# Minibinder variants against bacterial holo-[acyl-carrier-protein] synthase

Target, holo-[acyl-carrier-protein] synthase: MIIGVGTDLVEIARIAQSIERLGERFIDRILTAAEKERWSEISNLEKANSFVAKRFAAKEAAVKALGTGIGLGVSFQHFNVSNLPSGQPVLTVDESIIARYDFPVSWHLSLTDEKAYAQAFVILESK

Starting binder: SEEEVDEFIDMYIIFLIAFFRRSEEVGLGDEELYKEYDETEDKFVEIFNKLEKEAEEEEAANQ

A model of the two together, with the target as the first chain:
Amino acid sequence: MIIGVGTDLVEIARIAQSIERLGERFIDRILTAAEKERWSEISNLEKANSFVAKRFAAKEAAVKALGTGIGLGVSFQHFNVSNLPSGQPVLTVDESIIARYDFPVSWHLSLTDEKAYAQAFVILESK
Amino acid sequence: SEEEVDEFIDMYIIFLIAFFRRSEEVGLGDEELYKEYDETEDKFVEIFNKLEKEAEEEEAANQ
Repeated sequence: MIIGVGTDLVEIARIAQSIERLGERFIDRILTAAEKERWSEISNLEKANSFVAKRFAAKEAAVKALGTGIGLGVSFQHFNVSNLPSGQPVLTVDESIIARYDFPVSWHLSLTDEKAYAQAFVILESK
Repeated sequence: SEEEVDEFIDMYIIFLIAFFRRSEEVGLGDEELYKEYDETEDKFVEIFNKLEKEAEEEEAANQ
């Protein structure tokens, strides 16, 4: 049963500007440690900025699927985006968020980007 | 303090979320909206730089 759905559209240039002006303080509040390690390995600046924009979009879309918004114990640090060997993105969510449900849940994530924008779509469903 | 800087970045992130949502409502690439948010972002960056300097001074005083 679908509990929630969220989508988000993020301008990559605005994310790039935030990184440039605020530096790692901004990155540290968006990315998990694992994501930051992956981000630091990206040598192409445009791809590095898109990486962050996609995670921002994914996490905001996930928060929309929850229906809570950021705050009240929900932050971007509670969400992690990794990839399968195929390249398919996978969203994993901290136990503190999932504990709201007394049944198991599944997260589904789709990411795309175009030159100017990153877009994420998230489905939260009961197993 | 380091906590004040982190809290400030969290407020900036909320501002950024609001910007993206407003841009979707008004229309992507709306020049007047971008100008308004650029001016507001400049104020955020100014405050951020002040907070970073205060955090550095606090750290130095504790040495």

All structures and binding effects described here were computed, and none were measured experimentally.

## Variant 1: D10M, F20L, G29V

These changes were predicted to diminish binding sharply, leaving no reliable pose. In the parent, the starting binder, first-helix residue D10 formed a salt bridge with target R29, and F20 rested against target V10, E11, R14, I15 and F56. Methionine could not supply that charge pairing, and valine may have strained the binder's loop at G29.

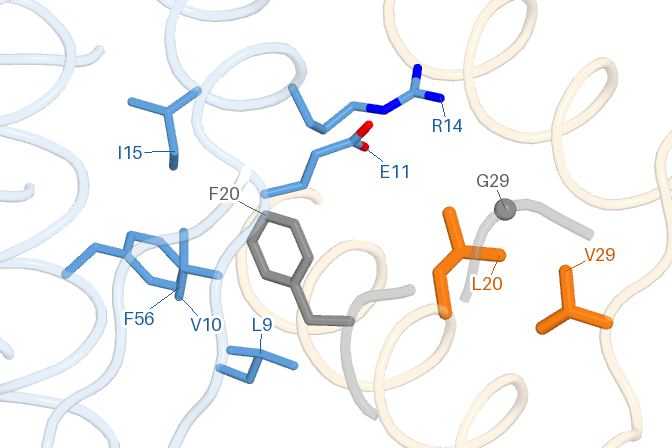
F20L and G29V overlaid on the parent's pose near target V10, R14 and F56, with old side chains gray, new ones orange and target residues blue. In every panel, a dashed line is a polar contact in that particular model; some don't hold up in repeat predictions, and the text doesn't count them.

## Variant 2: I13V, F20E, G29Y

This variant underperformed badly in silico and could not be placed with confidence. Binder I13 had nestled among target F26, R29, I30 and F56. Valine shortened that hydrophobic side chain, glutamate brought charge to F20's partly nonpolar site, and the loop lost its glycine. Any of these could have contributed.

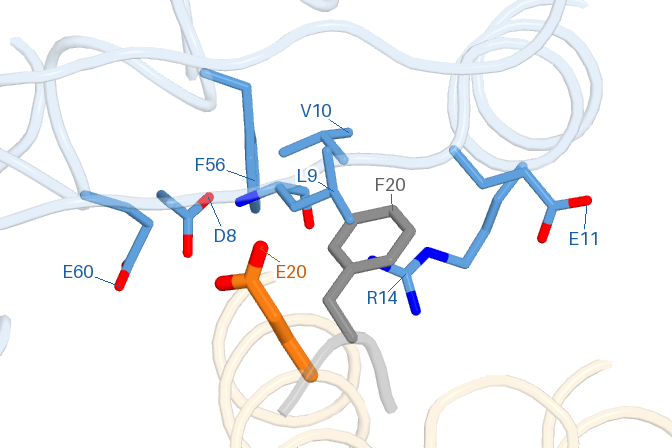
F20E with target D8, V10, E11, R14 and F56.

## Variant 3: Y12F, L16Y, F48Y

A much weaker binder was expected, with no dependable pose. Y12F removed the hydroxyl that hydrogen-bonded to target S18. L16Y put a larger, more polar group against target R14, F26 and F56, possibly crowding them. F48Y added a hydroxyl on the second helix, beside target L22 and R25.

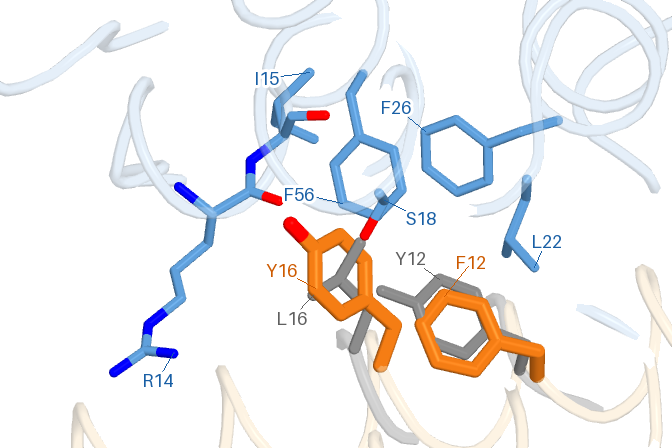
L16Y and Y12F with target R14, S18, L22, F26 and F56.

## Variant 4: F19Y, L28R, F48Y

The combination was computed to be unfavorable. Binder Y19 gained a hydrogen bond to target E11, and loop residue R28 a salt bridge to it. Binder Y48 hydrogen-bonded to the backbone of target L22 but left R25. Binder E24 lost its hold on target L9 and paired with target K64. The new polar bonds apparently did not offset the losses.

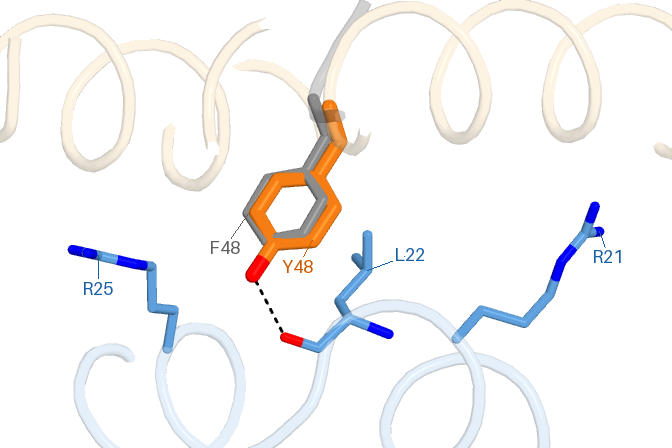
F48Y with target R21, L22 and R25.

## Variant 5: F20Y, Y34L, E41F

Predicted binding was essentially unchanged. Binder Y20 hydrogen-bonded to the backbone of target E11 but lost F20's contact with I15 and F56. Y34L removed another hydrogen bond to target E11. E41F traded salt bridges with target R14 and R21 and a hydrogen bond to Q17 for ring packing against Q17 and R21. Gains and losses may have cancelled.

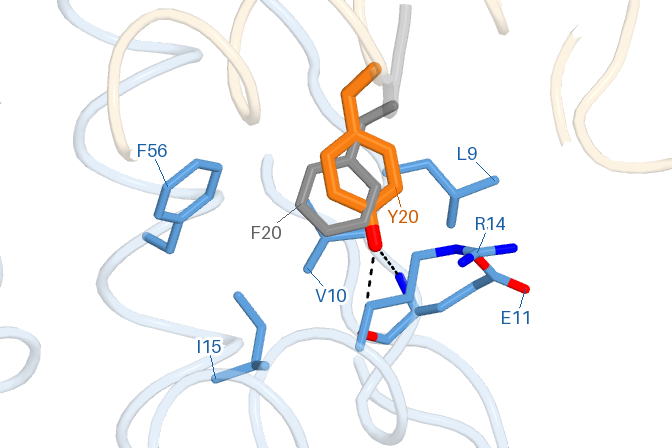
F20Y with target V10, E11, R14, I15 and F56.

## Variant 6: V5I, F19Y, K53E

In silico, this variant roughly matched the parent. Binder I5 lay against target R25 as valine had, and Y19 added a hydrogen bond to target E11 while staying on R14. Binder position 53 made no lasting contact in either form, and binder D6 lost its salt bridge to target R25.

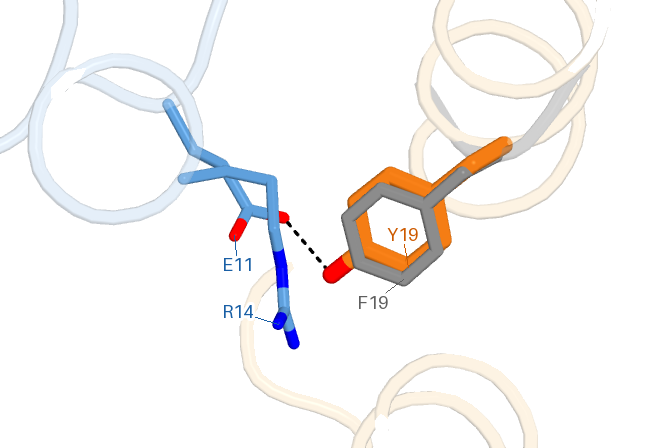
F19Y with target E11 and R14.

## Variant 7: I13F, F19H, D38Y

These changes were predicted to destabilize the complex severely, and no clear pose emerged. A rigid ring at binder position 13 may have fitted poorly among target F26, I30 and F56. Histidine also replaced the ring lying on target R14, while D38Y removed the second-helix acid paired with that arginine.

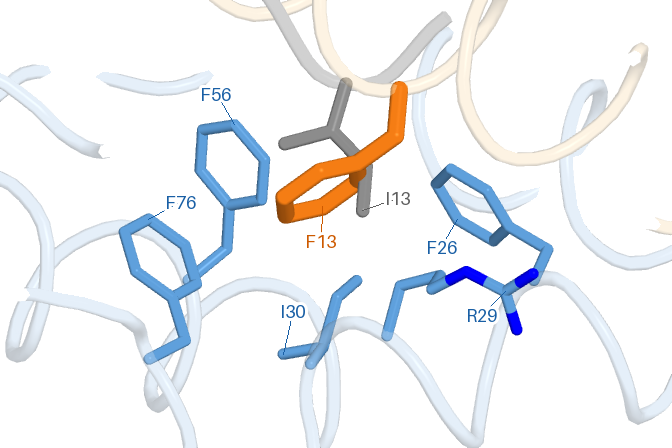
I13F with target F26, R29, I30, F56 and F76.

## Variant 8: V5I, E7K, F19Y

The computed effect was about neutral. Binder position 7 stayed clear of the target, I5 kept its contact with target R25, and Y19 hydrogen-bonded to target E11. Binder D6 again lost its salt bridge. The resemblance to variant 6 suggested that surface charge at binder positions 7 and 53 mattered little.

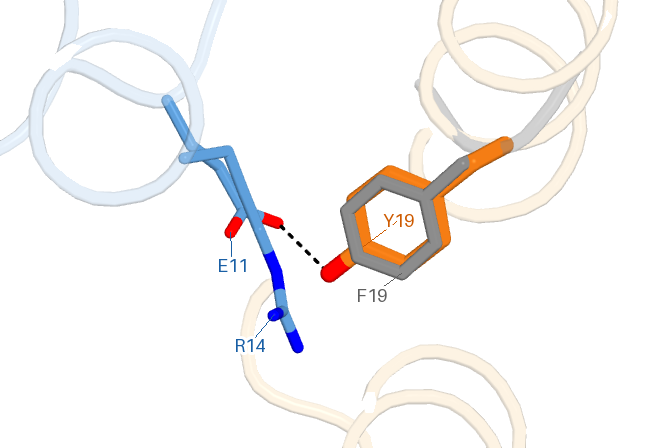
F19Y beside target E11 and R14.

## Variant 9: Y12I, I13A, E52Y

Predicted binding fell steeply, and the pose became uncertain. Binder Y12 had covered target S18, L22 and F26, with I13 also meeting F26. Shrinking both plausibly left this hydrophobic patch underfilled. E52Y additionally removed a second-helix acid paired with target R25.

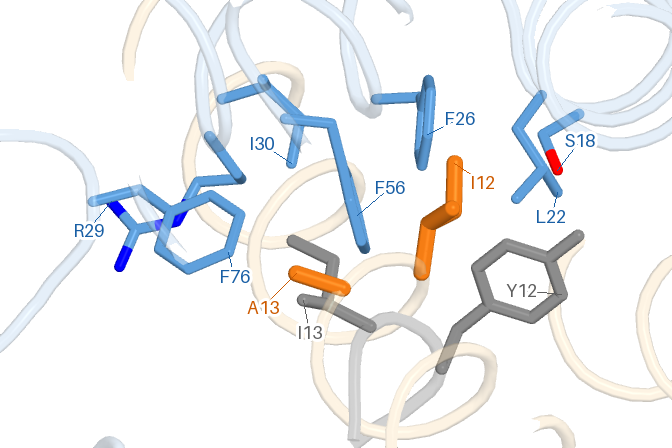
Y12I and I13A overlaid on the parent's pose near target S18, L22, F26, I30 and F56.

## Variant 10: F19M, E41K, E52K

This variant was expected to be a weaker binder. Binder M19 only grazed target R14. Binder K41 lost the glutamate's salt bridges and sat near the like charge of target R21, while K52 no longer engaged target R25. Lysines probably suited this arginine-rich surface poorly.

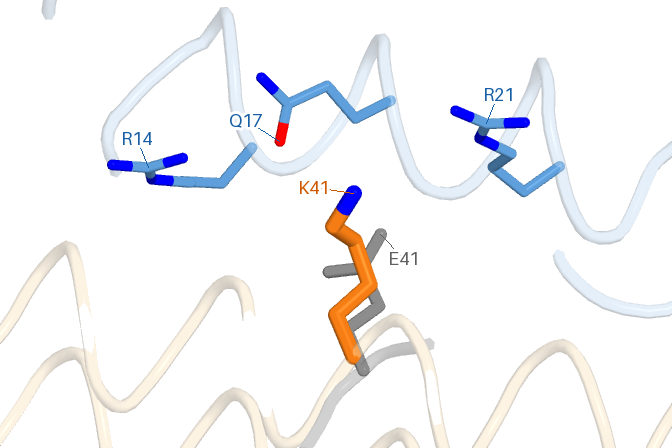
E41K with target R14, Q17 and R21.

## Variant 11: I9V, Y12V, V45W

The set was computed to be strongly unfavorable and gave no trustworthy pose. Binder I9 and Y12 had both touched target L22, and two valines likely covered less of it. V45W put a bulky ring where a small side chain had met target R21.

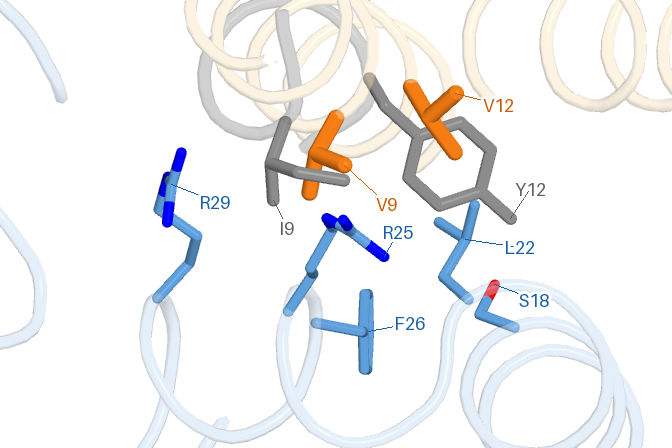
I9V and Y12V with target S18, L22, R25, F26 and R29.

## Variant 12: I9L, F20A, E41D

Little change in binding was predicted. Binder L9 kept target R25 and R29 but lost L22, which binder V45 picked up. Binder D41 retained only the salt bridge to target R21, A20 made almost no contact, and I13 slipped off target F26 and I30. The contacts did not explain this tolerance, but F20's ring appeared dispensable here.

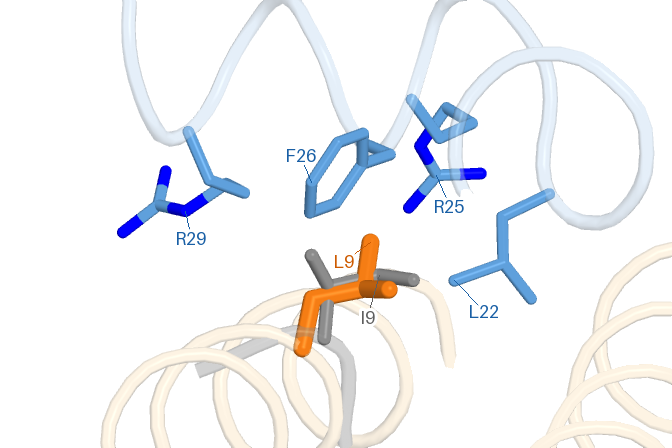
I9L with target L22, R25, F26 and R29.

## Variant 13: V5E, L16F, E24W

This variant underperformed by a wide margin in silico, with no settled pose. As in variant 3, a ring replaced binder L16 and may have crowded target F26 and F56. V5E put a charge where valine had touched target R25, and E24W replaced the side chain hydrogen-bonded to the backbone of target L9 with a much larger one.

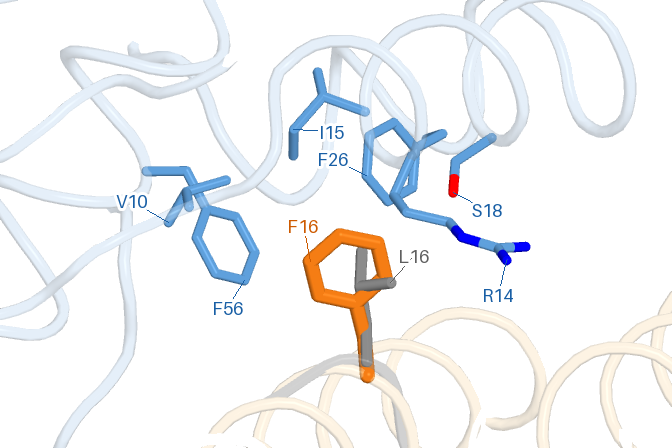
L16F with target R14, I15, F26 and F56.

## Variant 14: I13M, G29M, F48Y

A large loss of binding was predicted, and placement was unreliable. Methionine kept binder position 13 hydrophobic but lacked isoleucine's branched shape. The other changes replaced the loop glycine and added a hydroxyl near target L22. All three positions had changed in earlier unfavorable variants, so the cause remained unresolved.

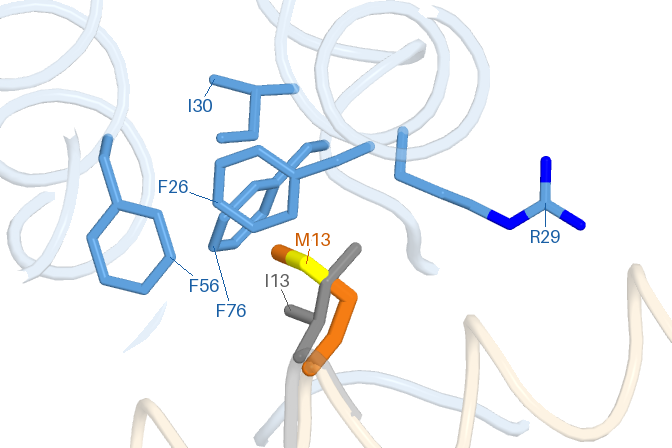
I13M with target F26, R29, I30, F56 and F76.

## Variant 15: D10E, I17V, L28D

The complex was predicted to be destabilized. Binder E10 preserved the salt bridge to target R29. Binder V17 kept target F56 but no longer reached E60 or F76, and D28 exchanged packing on target L9 and Y117 for a hydrogen bond to Y117. Reduced nonpolar contact was a likely cause.

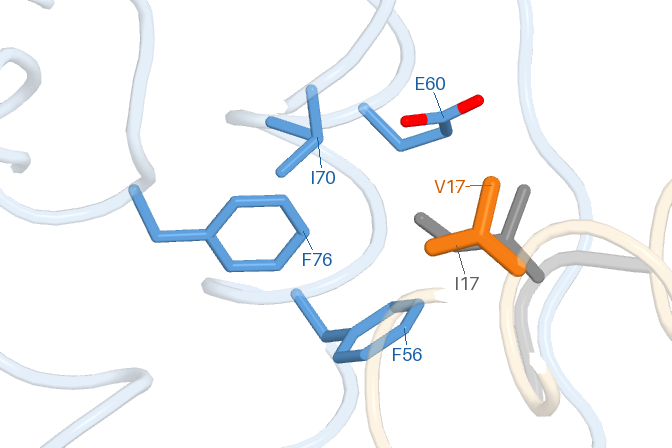
I17V with target F56, E60, I70 and F76.

## Variant 16: I9M, E41F, K50R

These changes were predicted to boost binding, and the variant became the parent. Binder M9 kept target L22, R25 and R29 and also reached F26. Binder F41 lay against target Q17 and R21, Y37 gained a hydrogen bond to target Q17, and R50 made no persistent contact. Salt bridges from binder positions 6, 38, 41 and 42 disappeared, so better packing may have outweighed them. E41F had also appeared in neutral variant 5, and no single change could be credited.

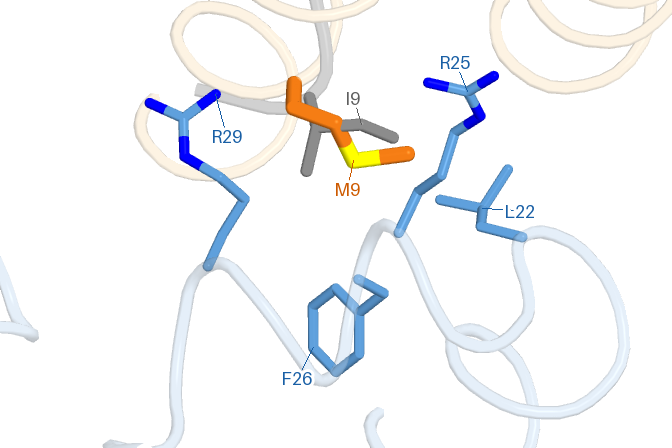
I9M with target L22, R25, F26 and R29.

## Variant 17: E31P, F41E, F48Y

Against the new parent, this variant underperformed in silico. Binder E41 restored its salt bridges to target R14 and R21, and those from binder D38 and D42 returned, but Y37 lost target R14 and Q17. Binder Y48 hydrogen-bonded to the backbone of target L22, while P31 stayed off the interface. The result fitted a preference for phenylalanine at 41, although the other changes could also have been responsible.

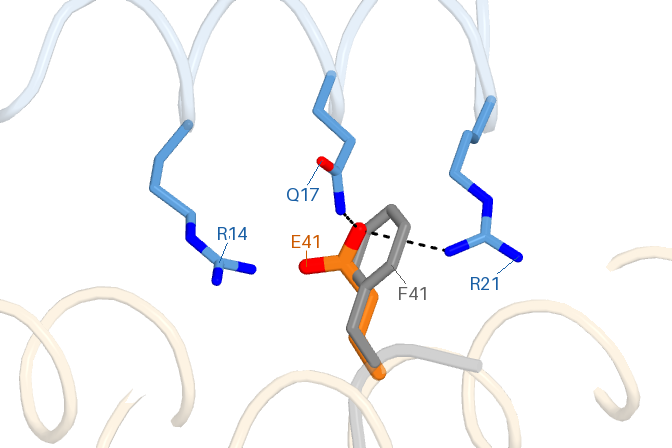
F41E with target R14, Q17 and R21.

## Variant 18: E2A, Y12P, I13T

A far weaker binder was expected, and no credible pose was found. Proline removed the ring against target L22 and F26 and probably disrupted the first helix. Threonine brought polarity beside target I30, and E2A removed an acid paired with target R25.

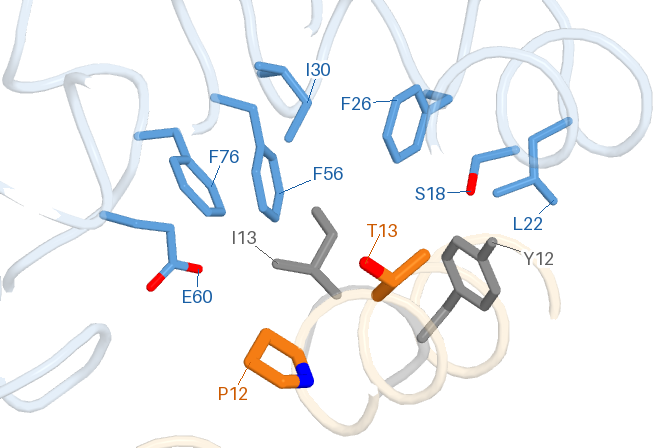
I13T and Y12P with target S18, L22, F26, I30 and F56.

## Variant 19: E24Q, Y34D, Y37F

This combination was computed to be favorable and was carried forward. Binder Q24 kept the hydrogen bond to the backbone of target L9 without a negative charge beside target D8. Binder D34 lost tyrosine's hydrogen bond to target E11 and sat near that like charge, but gained a salt bridge with target R14, as did binder D38. Binder F37 stayed on target R14 while giving up the hydrogen bond to Q17. Better charge matching around target D8 and R14 may have explained the gain.

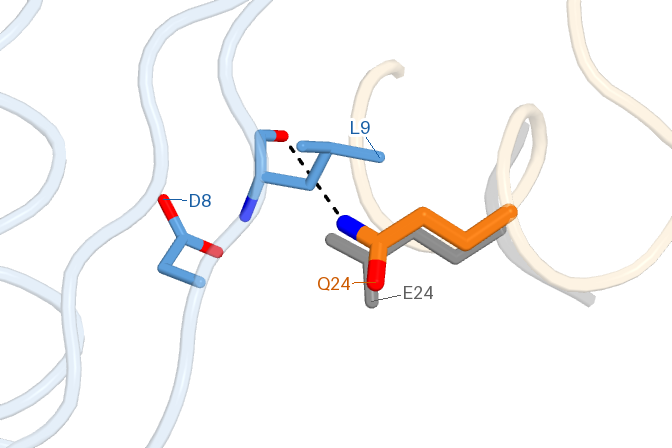
E24Q with target D8 and L9.

## Final design

Variant 19 was the best overall, carrying I9M, E24Q, Y34D, Y37F, E41F and K50R. It had a confidently modelled interface and was expected to be a much stronger binder than the starting design.

Final binder: SEEEVDEFMDMYIIFLIAFFRRSQEVGLGDEELDKEFDETFDKFVEIFNRLEKEAEEEEAANQ

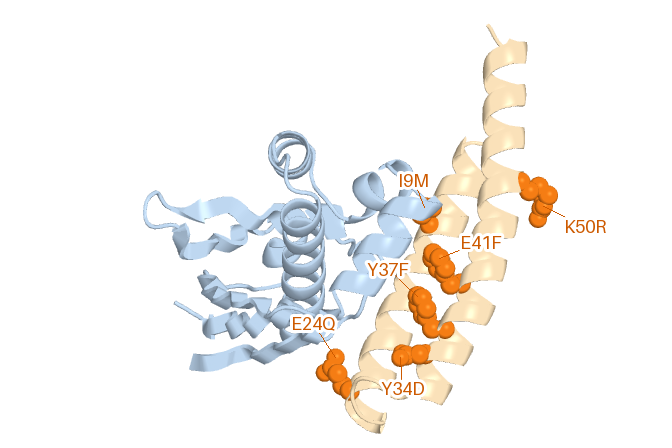
The final complex, with the target pale blue, the binder pale orange and side chains differing from the start as orange spheres.

## What the predictions favored for this target

Changes always came in threes, so preferences at single positions remained inferences. The predictions favored a hydrophobic first-helix face on target L22, F26, I30 and F56: a long, flexible methionine at binder position 9, tyrosine at 12 bonding to target S18, and aliphatic I13, L16 and I17. Binder F20 extended this face, although variants with tyrosine or alanine there were tolerated.

Around that core, they favored binder acids facing the target's arginines: E2 and E52 at R25, D10 at R29, and D34 and D38 at R14. Phenylalanines at binder positions 19, 37, 41 and 48 added packing on target R14, R21 and R25. Near the target's strands, neutral Q24 and hydrophobic L28 on the binder met target L9.

Every variant altering binder Y12, I13, L16 or G29 lost a reliable pose, and every one containing F48Y underperformed in silico. The predictions also argued against lysines facing the arginines, trimming binder I17 while making L28 acidic, and assuming that extra hydrogen bonds or salt bridges would repay lost packing.